# Designing an antibody Fv against a KTSC domain-containing protein

The target is a KTSC domain-containing protein from Bacteroidota. The binder is an antibody Fv, a heavy-chain and a light-chain variable domain. Residues are numbered sequentially along each chain as shown, not by an antibody numbering scheme.

Target: MQRIPLSSSRLASAGYDPATKTMEVEMHEGVIQYFDVPEEEFRKFLNAPSQGKHFYYYIEHNYECRKLEMA

Starting binder: VH: QVQLVESGPALVKPTQTLTLTCSFSGFSLDDVLILVSWIRQPPGKALEWLALINYNDRKLYSSSLKTRLTISKDTSKSQVVLTMTNMDPVDTATYYCARLTLDEEHMVGKTDLWGRGTLVTVSS VL: QPVLTQPPSASGTPGQRVTISCSGSSSNIGFTSVSWYQQVPGTAPKLLIYGNNLRASGVPDRFSGSKSATSASLAISGLQSEDEADYYCAASDLSTSLQRVFGGGTKLTVL

Here is the predicted structure of the unmutated complex.
Amino acid sequence: MQRIPLSSSRLASAGYDPATKTMEVEMHEGVIQYFDVPEEEFRKFLNAPSQGKHFYYYIEHNYECRKLEMA
Amino acid sequence: QVQLVESGPALVKPTQTLTLTCSFSGFSLDDVLILVSWIRQPPGKALEWLALINYNDRKLYSSSLKTRLTISKDTSKSQVVLTMTNMDPVDTATYYCARLTLDEEHMVGKTDLWGRGTLVTVSS
Amino acid sequence: QPVLTQPPSASGTPGQRVTISCSGSSSNIGFTSVSWYQQVPGTAPKLLIYGNNLRASGVPDRFSGSKSATSASLAISGLQSEDEADYYCAASDLSTSLQRVFGGGTKLTVL
Repeated sequence: MQRIPLSSSRLASAGYDPATKTMEVEMHEGVIQYFDVPEEEFRKFLNAPSQGKHFYYYIEHNYECRKLEMA
Repeated sequence: QVQLVESGPALVKPTQTLTLTCSFSGFSLDDVLILVSWIRQPPGKALEWLALINYNDRKLYSSSLKTRLTISKDTSKSQVVLTMTNMDPVDTATYYCARLTLDEEHMVGKTDLWGRGTLVTVSS
Repeated sequence: QPVLTQPPSASGTPGQRVTISCSGSSSNIGFTSVSWYQQVPGTAPKLLIYGNNLRASGVPDRFSGSKSATSASLAISGLQSEDEADYYCAASDLSTSLQRVFGGGTKLTVL
């Protein structure tokens, strides 16, 4: 999944796959996948005045997720 | 006055379905900063998180109990309902509903309000 | 089996400082913030600490929290008899979709 760099202190990058409705966020400790995320939610996130706050309010606690097991 | 109150107490037989209602006042689930969760505590044992529901009807469940749990809300009645199927004696516990508040200043969630709890006993 | 490990008991005398440890992993304490709850027997839990070290409203400043790597600590200074209770740590866990996980609890006895 391609990820777009962000200027947030918490989130280094984020990406979205509309075919699987999967959002990925890169944090300092690794990459987290969020499942069943509507594409409209991801667009709102990208366009938010603060992507870190938008993530905290609307995404972080509201969707099933897993940590990607990568190097 | 800000509070949550669980229905019950309840006595159920093995295999029966438990339904618990959390009635709350002083806040609304239409608030993006507010979630309601259910947590249980078997006698003399640790707390165990069960489920939560948010303003937008998004629901999360304990991974180990997810096939047995259903959470729903009625915002107009200020109620959240938990249903747990196929009850077993090991499910005997005090069940709490609780408020998770998303703190804006520190951007950290806090479970800052608990109901008094309701005892659910599962016995033959 | 609790995901977070706490000592099952702790004790102190009035006026002393007591610490209660909470051991986790990189998937919980190492990634997310820690909360602490006080539970007087027969009552609901009460939030003491959230965000690792932030006191909840109405909590005396003799309660403090800290976190280092994958471990957390609750400190109670100036121990008082009403502090006798069970204490639980909690965090969200990445292996379970940020599901809230709790420690096994520590029974604090004030001697």

## The site

Everything below is computed, not measured: a structure prediction model supplied the poses, and its confidence in each mutant's interface stood in for a change in binding.

The target offered three kinds of surface. A helix presented K53 and the tyrosines Y56, Y57 and Y58. A polar loop ran from E60 through H61, N62 and Y63 to E64. Neighboring strands contributed M27, I32, C65, R66 and K67, mixing greasy and positively charged side chains.

In the starting pose the heavy-chain covered the helix and much of the loop. L102 and M107 of CDR-H3 packed against Y56, while N54 and R58 of CDR-H2 hydrogen-bonded to N62. The light-chain covered the strands, with F31 of CDR-L1 over M27, E29 and I32, and CDR-L3 along I32, E64, C65 and K67.

## Heavy-chain CDR-H3 along Y56

The first mutant carried one heavy-chain substitution, V108M. This binder should bind the target about as avidly as the parent sequence, by prediction, and the parent was kept. V108 sat in CDR-H3 and used its backbone, not its side chain, to hydrogen-bond to Y56. M108 kept that bond, although the neighboring G109 lost its own backbone bond to Y56. Since the contact at position 108 did not depend on the side chain, a longer hydrophobic one probably mattered little.

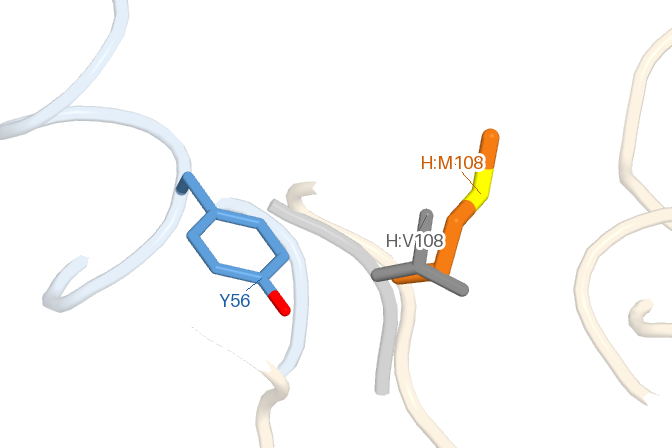
Close-up of heavy-chain V108M beside target Y56, with the old side chain in gray, the new one in orange and the target in blue. Dashes in these pictures mark polar contacts in a single prediction; a bond that most other predictions lack is treated as absent in the text.

## CDR-H1, CDR-H2 and the N62 loop

The next mutant combined heavy-chain V32T and R58S with light-chain L94S. Following V32T/R58S/L94S, the binder was predicted to bind the target more weakly, and the parent sequence stayed in place. In the parent, V32 of CDR-H1 packed against Y57 and Y58, R58 of CDR-H2 reached N62 and Y63, and L94 of CDR-L3 covered I32 and K67. The mutant's pose was too uncertain to show what replaced these contacts. All three new side chains were small and polar, so lost hydrophobic cover and lost reach are plausible causes, but the substitutions cannot be separated.

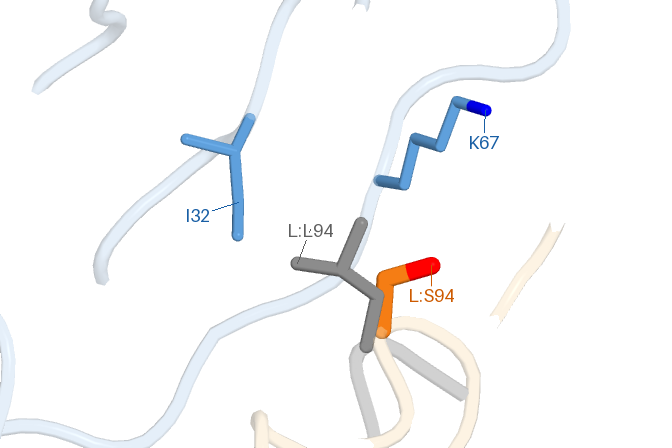
Close-up of light-chain L94S near target I32 and K67.

Heavy-chain N54L was tried alone. It was expected to lower affinity for the target, and it was not carried forward. N54, in CDR-H2, had hydrogen-bonded to N62 on the target loop. No reliable placement emerged for L54, but leucine's side chain cannot form a hydrogen bond, so an unsatisfied N62 is a reasonable inference.

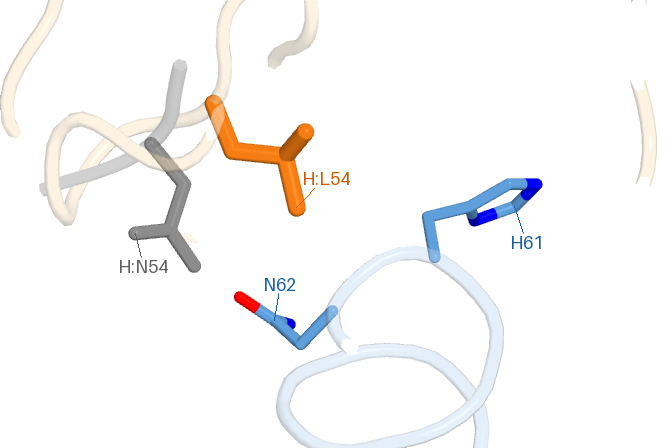
Close-up of heavy-chain N54L near target H61 and N62.

## H61 and the helix tyrosines

Heavy-chain L100F came next, in CDR-H3. The change was predicted to help binding by a large margin, and F100 became part of the parent sequence. L100 had made no lasting contact with the target, whereas F100 packed against H61. The backbone bond from G109 to Y56 was absent in the new pose. Phenylalanine's larger, aromatic side chain probably suited the ring of H61, and because the substitution was alone, the predicted gain belongs to it.

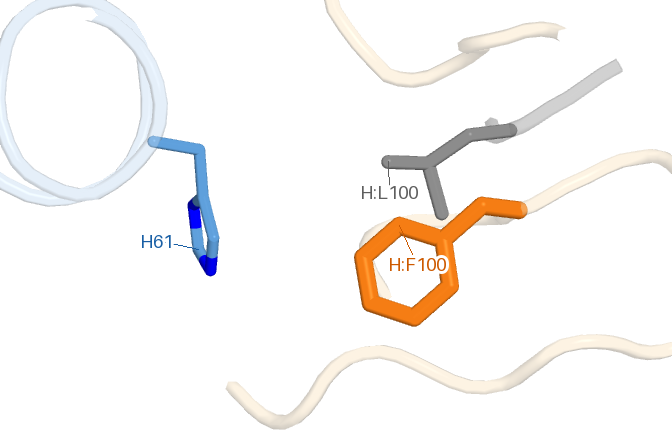
Close-up of heavy-chain L100F beside target H61.

Heavy-chain V32I followed in CDR-H1. Judged against the parent sequence, this mutant's predicted hold on the target was firmer, and I32 was carried forward. Both V32 and I32 packed against Y57 and Y58. Elsewhere, Y55 lost its packing on Y58, R58 its bond to the backbone of N62, and K66 its salt bridge with E64. The listed contacts therefore do not explain the gain; isoleucine's slightly greater hydrophobic bulk against the tyrosines may have contributed.

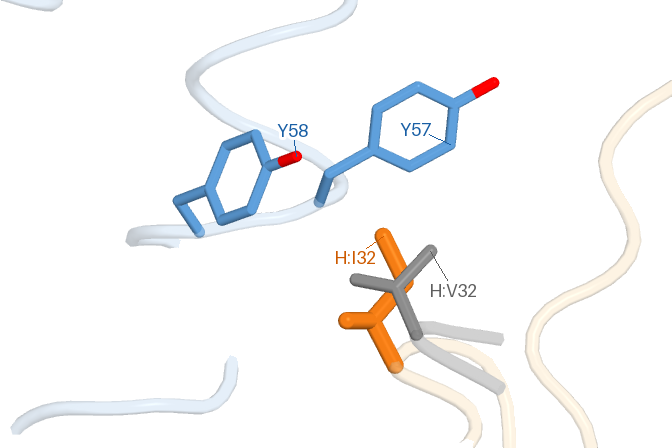
Close-up of heavy-chain V32I against target Y57 and Y58.

## Light-chain CDR-L3 and the N62 loop

Light-chain S97Y placed a large aromatic side chain in CDR-L3. Looking at S97Y, the predicted binding verdict was strongly unfavorable, and S97 was retained. S97 had hydrogen-bonded to E64 and, through both its side chain and its backbone, to C65. Y97 gave up those bonds and packed against F35, E64 and R66 instead. Some heavy-chain contacts returned, including the salt bridge from K66 to E64. Trading compact polar contacts for bulk may have been costly, but the contacts alone do not account for so large a fall.

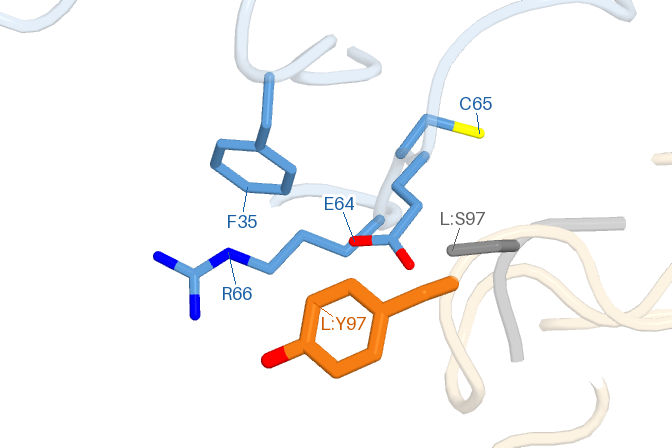
Close-up of light-chain S97Y near target F35, E64, C65 and R66.

Another mutant joined heavy-chain L35R and N56D to light-chain Q99R. The binder with L35R/N56D/Q99R should bind the target more avidly than its parent, by prediction, and all three substitutions were carried forward. In CDR-H1, L35 had made no lasting contact, while R35 hydrogen-bonded to N62. In CDR-H2, N56 had only grazed N62 and D56 did not touch the target steadily; in CDR-L3, neither Q99 nor R99 did. Y55 also gained a bond to N62, and R58 shifted to the backbone of D36, while S97 lost its bonds with C65. Arginine's polar reach toward N62 is the clearest candidate for the gain, though this mutant could not isolate it.

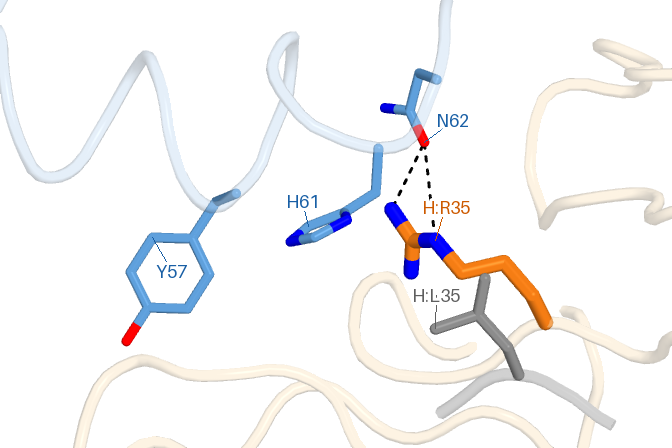
Close-up of heavy-chain L35R near target Y57, H61 and N62.

Light-chain L98N was then tested alone in CDR-L3. Following L98N, the binder was predicted to bind about as strongly as before, so the parent sequence kept L98. L98 had packed against C65 and shared a backbone-to-backbone hydrogen bond with it. N98 preserved both, and its side chain added bonds to the backbones of Y63 and C65. The polar additions brought no clear predicted benefit, perhaps because the main contact with C65 was already in place.

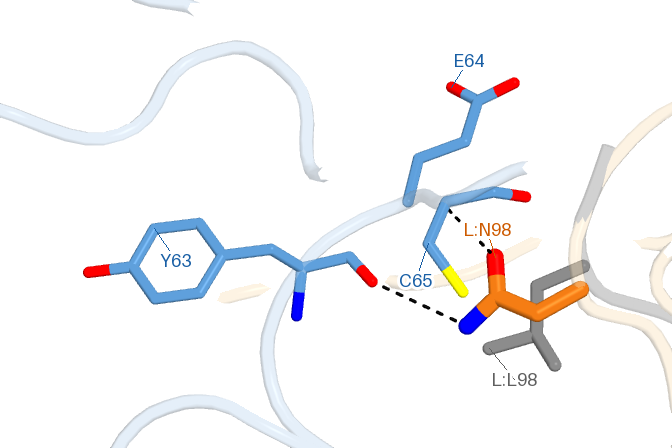
Close-up of light-chain L98N near target Y63, E64 and C65.

## The light-chain over the strands

The next mutant combined heavy-chain M107V with light-chain G30N and L94W. It was expected to lower affinity for the target sharply, and none of the three was kept. M107, in CDR-H3, had packed against K53, Y56 and Y57, but V107 reached only Y56. L94 had covered I32, R66 and K67 and shared a backbone bond with K67; W94 still covered I32 and K67, and added C65, but lost that bond. In CDR-L1, G30 had made only slight contact with E29, and N30 made none that lasted. F31 beside it lost its packing on G30 and I32. Valine's shorter side chain may explain the contacts lost at position 107, but the blame cannot be divided.

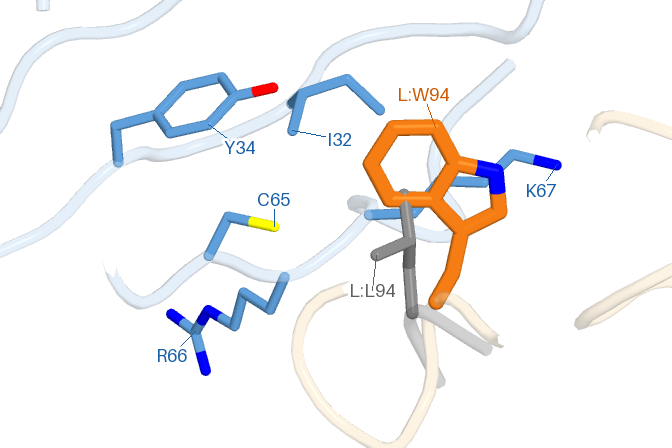
Close-up of light-chain L94W near target I32, C65, R66 and K67.

Three light-chain substitutions were then made together: F31W in CDR-L1, and S97R and L98D in CDR-L3. The F31W/S97R/L98D change was predicted to help binding, and all three entered the parent sequence. F31 had packed against M27, E29, G30, I32 and K67; W31 gave up M27 and took on V31. S97 had only skimmed E64, C65 and R66, whereas R97 packed against F35 and E64 and formed a salt bridge with E64, despite lying close to the like-charged R66. D98 lost the contacts L98 had made with C65. Nearby, R99 gained a bond to the backbone of E60. Tryptophan's broad aromatic surface may have suited the strands, but this mutant did not show which substitution mattered.

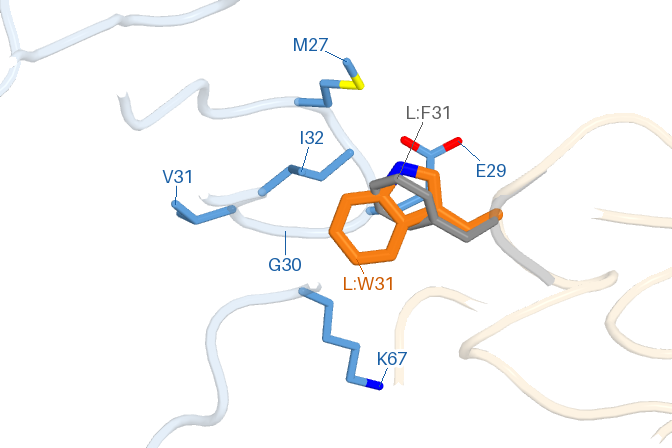
Close-up of light-chain F31W near target M27, E29, G30, V31, I32 and K67.

Light-chain R97S reversed one of those substitutions. Judged against the parent sequence, the mutant's predicted hold on the target was neither firmer nor looser, and R97 stayed. S97 lost the salt bridge but still packed against E64, and hydrogen-bonded to the backbone of C65. Repulsion from R66 may have offset R97's attraction to E64. In this context, the arginine was not needed to keep the predicted gain.

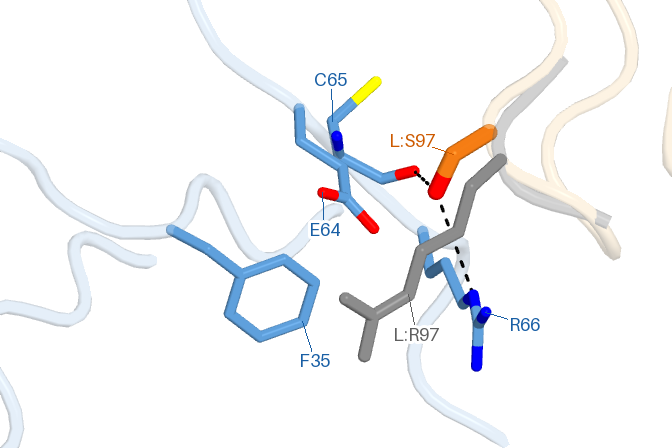
Close-up of light-chain R97S near target F35, E64, C65 and R66.

## Around E60 and H61

The following mutant joined heavy-chain F100V and V108D to light-chain R99W. Looking at F100V/V108D/R99W, the predicted binding verdict was strongly unfavorable, and the parent sequence was retained. V100 no longer touched H61 steadily, as F100 had. R99 had hydrogen-bonded to H61 and to the backbone of E60, while W99 only brushed H61. D108 kept its backbone bond to Y56. Valine's smaller side chain and the loss of arginine's polar contacts both offer plausible reasons, but the mutant cannot rank them.

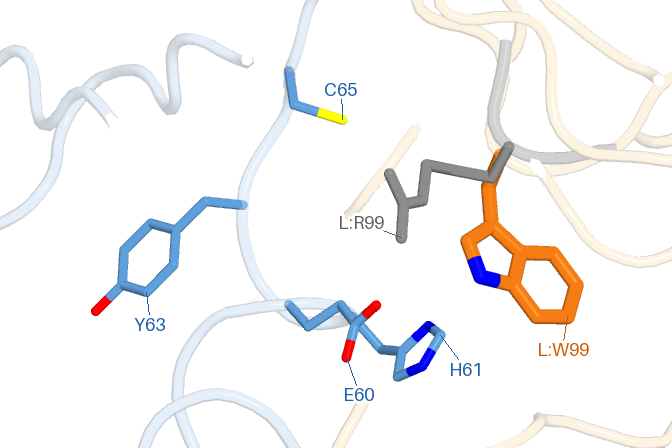
Close-up of light-chain R99W near target E60, H61 and Y63.

Heavy-chain R58I, F100I and G109R were combined next. The binder with R58I/F100I/G109R should bind the target far less avidly than its parent, by prediction, and none was carried forward. R58 had bonded to the backbone of D36 and packed against Y63; I58 lost the bond but packed against N62 and Y63. I100 still packed against H61, and R109 gained contacts with Y56 and H61. However, L102 lost its packing on Y56 and H61, and D103 its backbone bond to Y56. The bulk of arginine in place of glycine may have disturbed this loop, though the three substitutions remain entangled.

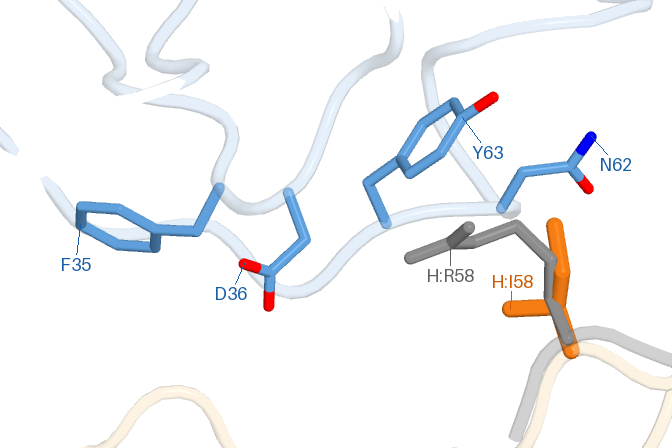
Close-up of heavy-chain R58I near target D36, N62 and Y63.

## Heavy-chain positions facing Y58 and N62

A further mutant carried heavy-chain I32F, Y55D and F100I. Following I32F/Y55D/F100I, the binder was predicted to bind the target much more weakly, and the parent sequence was unchanged. I32 had packed against Y58, Y55 had hydrogen-bonded to N62, and F100 had packed against H61. The new pose was too uncertain to reveal their replacements. Aspartate is shorter than tyrosine and lacks its ring, which may have weakened that part of the interface, but no single substitution can be blamed.

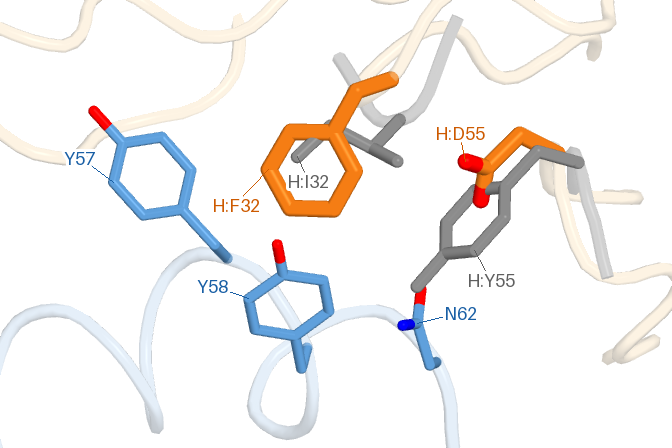
Close-up of heavy-chain I32F and Y55D near target Y57, Y58 and N62, laid onto the earlier design's pose.

Heavy-chain R35G was then combined with light-chain W31F and S92R. The set was expected to lower affinity for the target greatly, and it was dropped. G35 lost the bond from R35 to N62, and Y55 and R58 lost their bonds to N62 and D36. F31 kept E29, I32 and K67 but not G30 or V31. In CDR-L3, R92 gained a bond to the backbone of E60 where S92 had made no lasting contact. Glycine has no side chain with which to replace arginine's bond, a likely contributor in a mutant that isolates none of its changes.

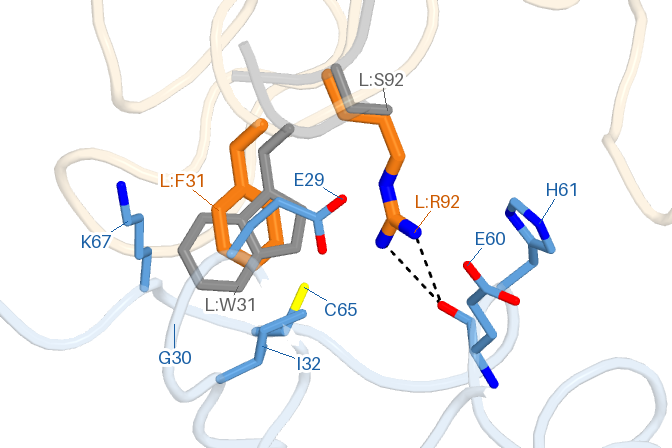
Close-up of light-chain W31F and S92R near target E29, G30, I32, E60 and K67.

Heavy-chain R35T tested that CDR-H1 position alone. The change was predicted to hurt binding badly, and R35 was kept. R35 had hydrogen-bonded to N62; T35 had no dependable placement. Threonine is shorter and uncharged, so it probably could not reproduce arginine's reach. With no other substitution present, the predicted loss belongs to position 35.

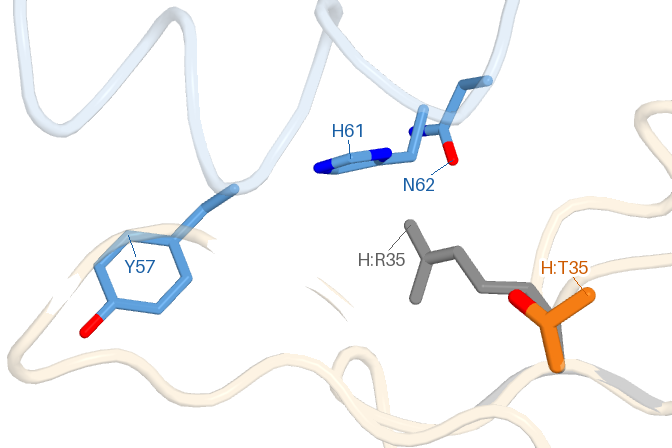
Close-up of heavy-chain R35T near target Y57, H61 and N62, laid onto the earlier design's pose.

## The resulting design

The best design overall was the parent sequence left standing after R35T. It carried heavy-chain V32I, L35R, N56D and L100F, and light-chain F31W, S97R, L98D and Q99R. Its binding was predicted to be far stronger than the starting binder's, with a confidently modelled interface.

Final binder: VH: QVQLVESGPALVKPTQTLTLTCSFSGFSLDDILIRVSWIRQPPGKALEWLALINYDDRKLYSSSLKTRLTISKDTSKSQVVLTMTNMDPVDTATYYCARFTLDEEHMVGKTDLWGRGTLVTVSS VL: QPVLTQPPSASGTPGQRVTISCSGSSSNIGWTSVSWYQQVPGTAPKLLIYGNNLRASGVPDRFSGSKSATSASLAISGLQSEDEADYYCAASDLSTRDRRVFGGGTKLTVL

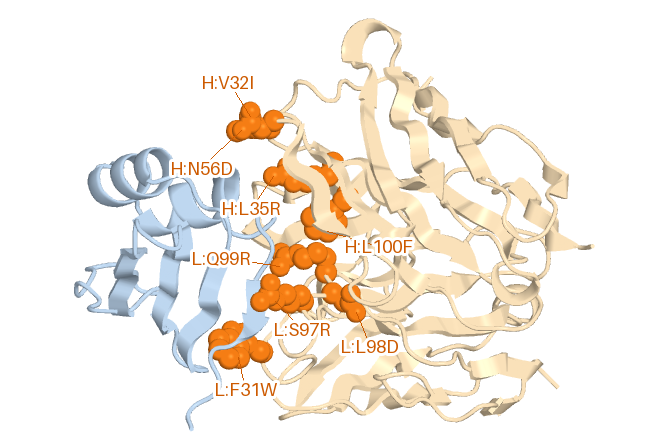
The whole final complex, with the target in pale blue, the binder in pale orange and the side chains that differ from the start as orange spheres.

## What this target wants from a binder

The predictions favored an aromatic side chain at heavy-chain position 100, facing H61. Phenylalanine gave a large gain alone; valine and isoleucine appeared only in mutants that fell sharply, so the case against them is suggestive.

They also favored polar reach toward N62. Arginine at heavy-chain position 35 had the clearest support, because replacing it with threonine alone was predicted to be very costly. N54 should stay polar, since leucine alone weakened predicted binding. R58 and Y55 also look worth keeping, but their replacements were tested only in combinations.

Against Y57 and Y58, isoleucine at heavy-chain position 32 was preferred to valine. Threonine and phenylalanine there came only in weaker combinations. Along Y56, M107, L102 and the backbone bonds of CDR-H3 formed a consistent contact surface. Position 108 tolerated methionine, while the doubts about V107 and R109 came from combined changes.

On the light-chain, a broad aromatic side chain at position 31 and leucine at position 94 suited the strand surface in the final pose, though neither was isolated. Position 97 accepted serine or arginine about equally in the later design, but tyrosine was strongly disfavored in an earlier one. Position 98 was tolerant of asparagine. R99 made polar contacts with E60 and H61, and tryptophan there appeared only in a much weaker combination.

The predictions therefore favor a binder that matches H61 with an aromatic ring, N62 with polar reach, and the tyrosines and strands with well-fitted hydrophobic cover. They caution against shortening R35, making N54 greasy, or placing tyrosine at light-chain position 97. Whether the design binds in reality remains unknown.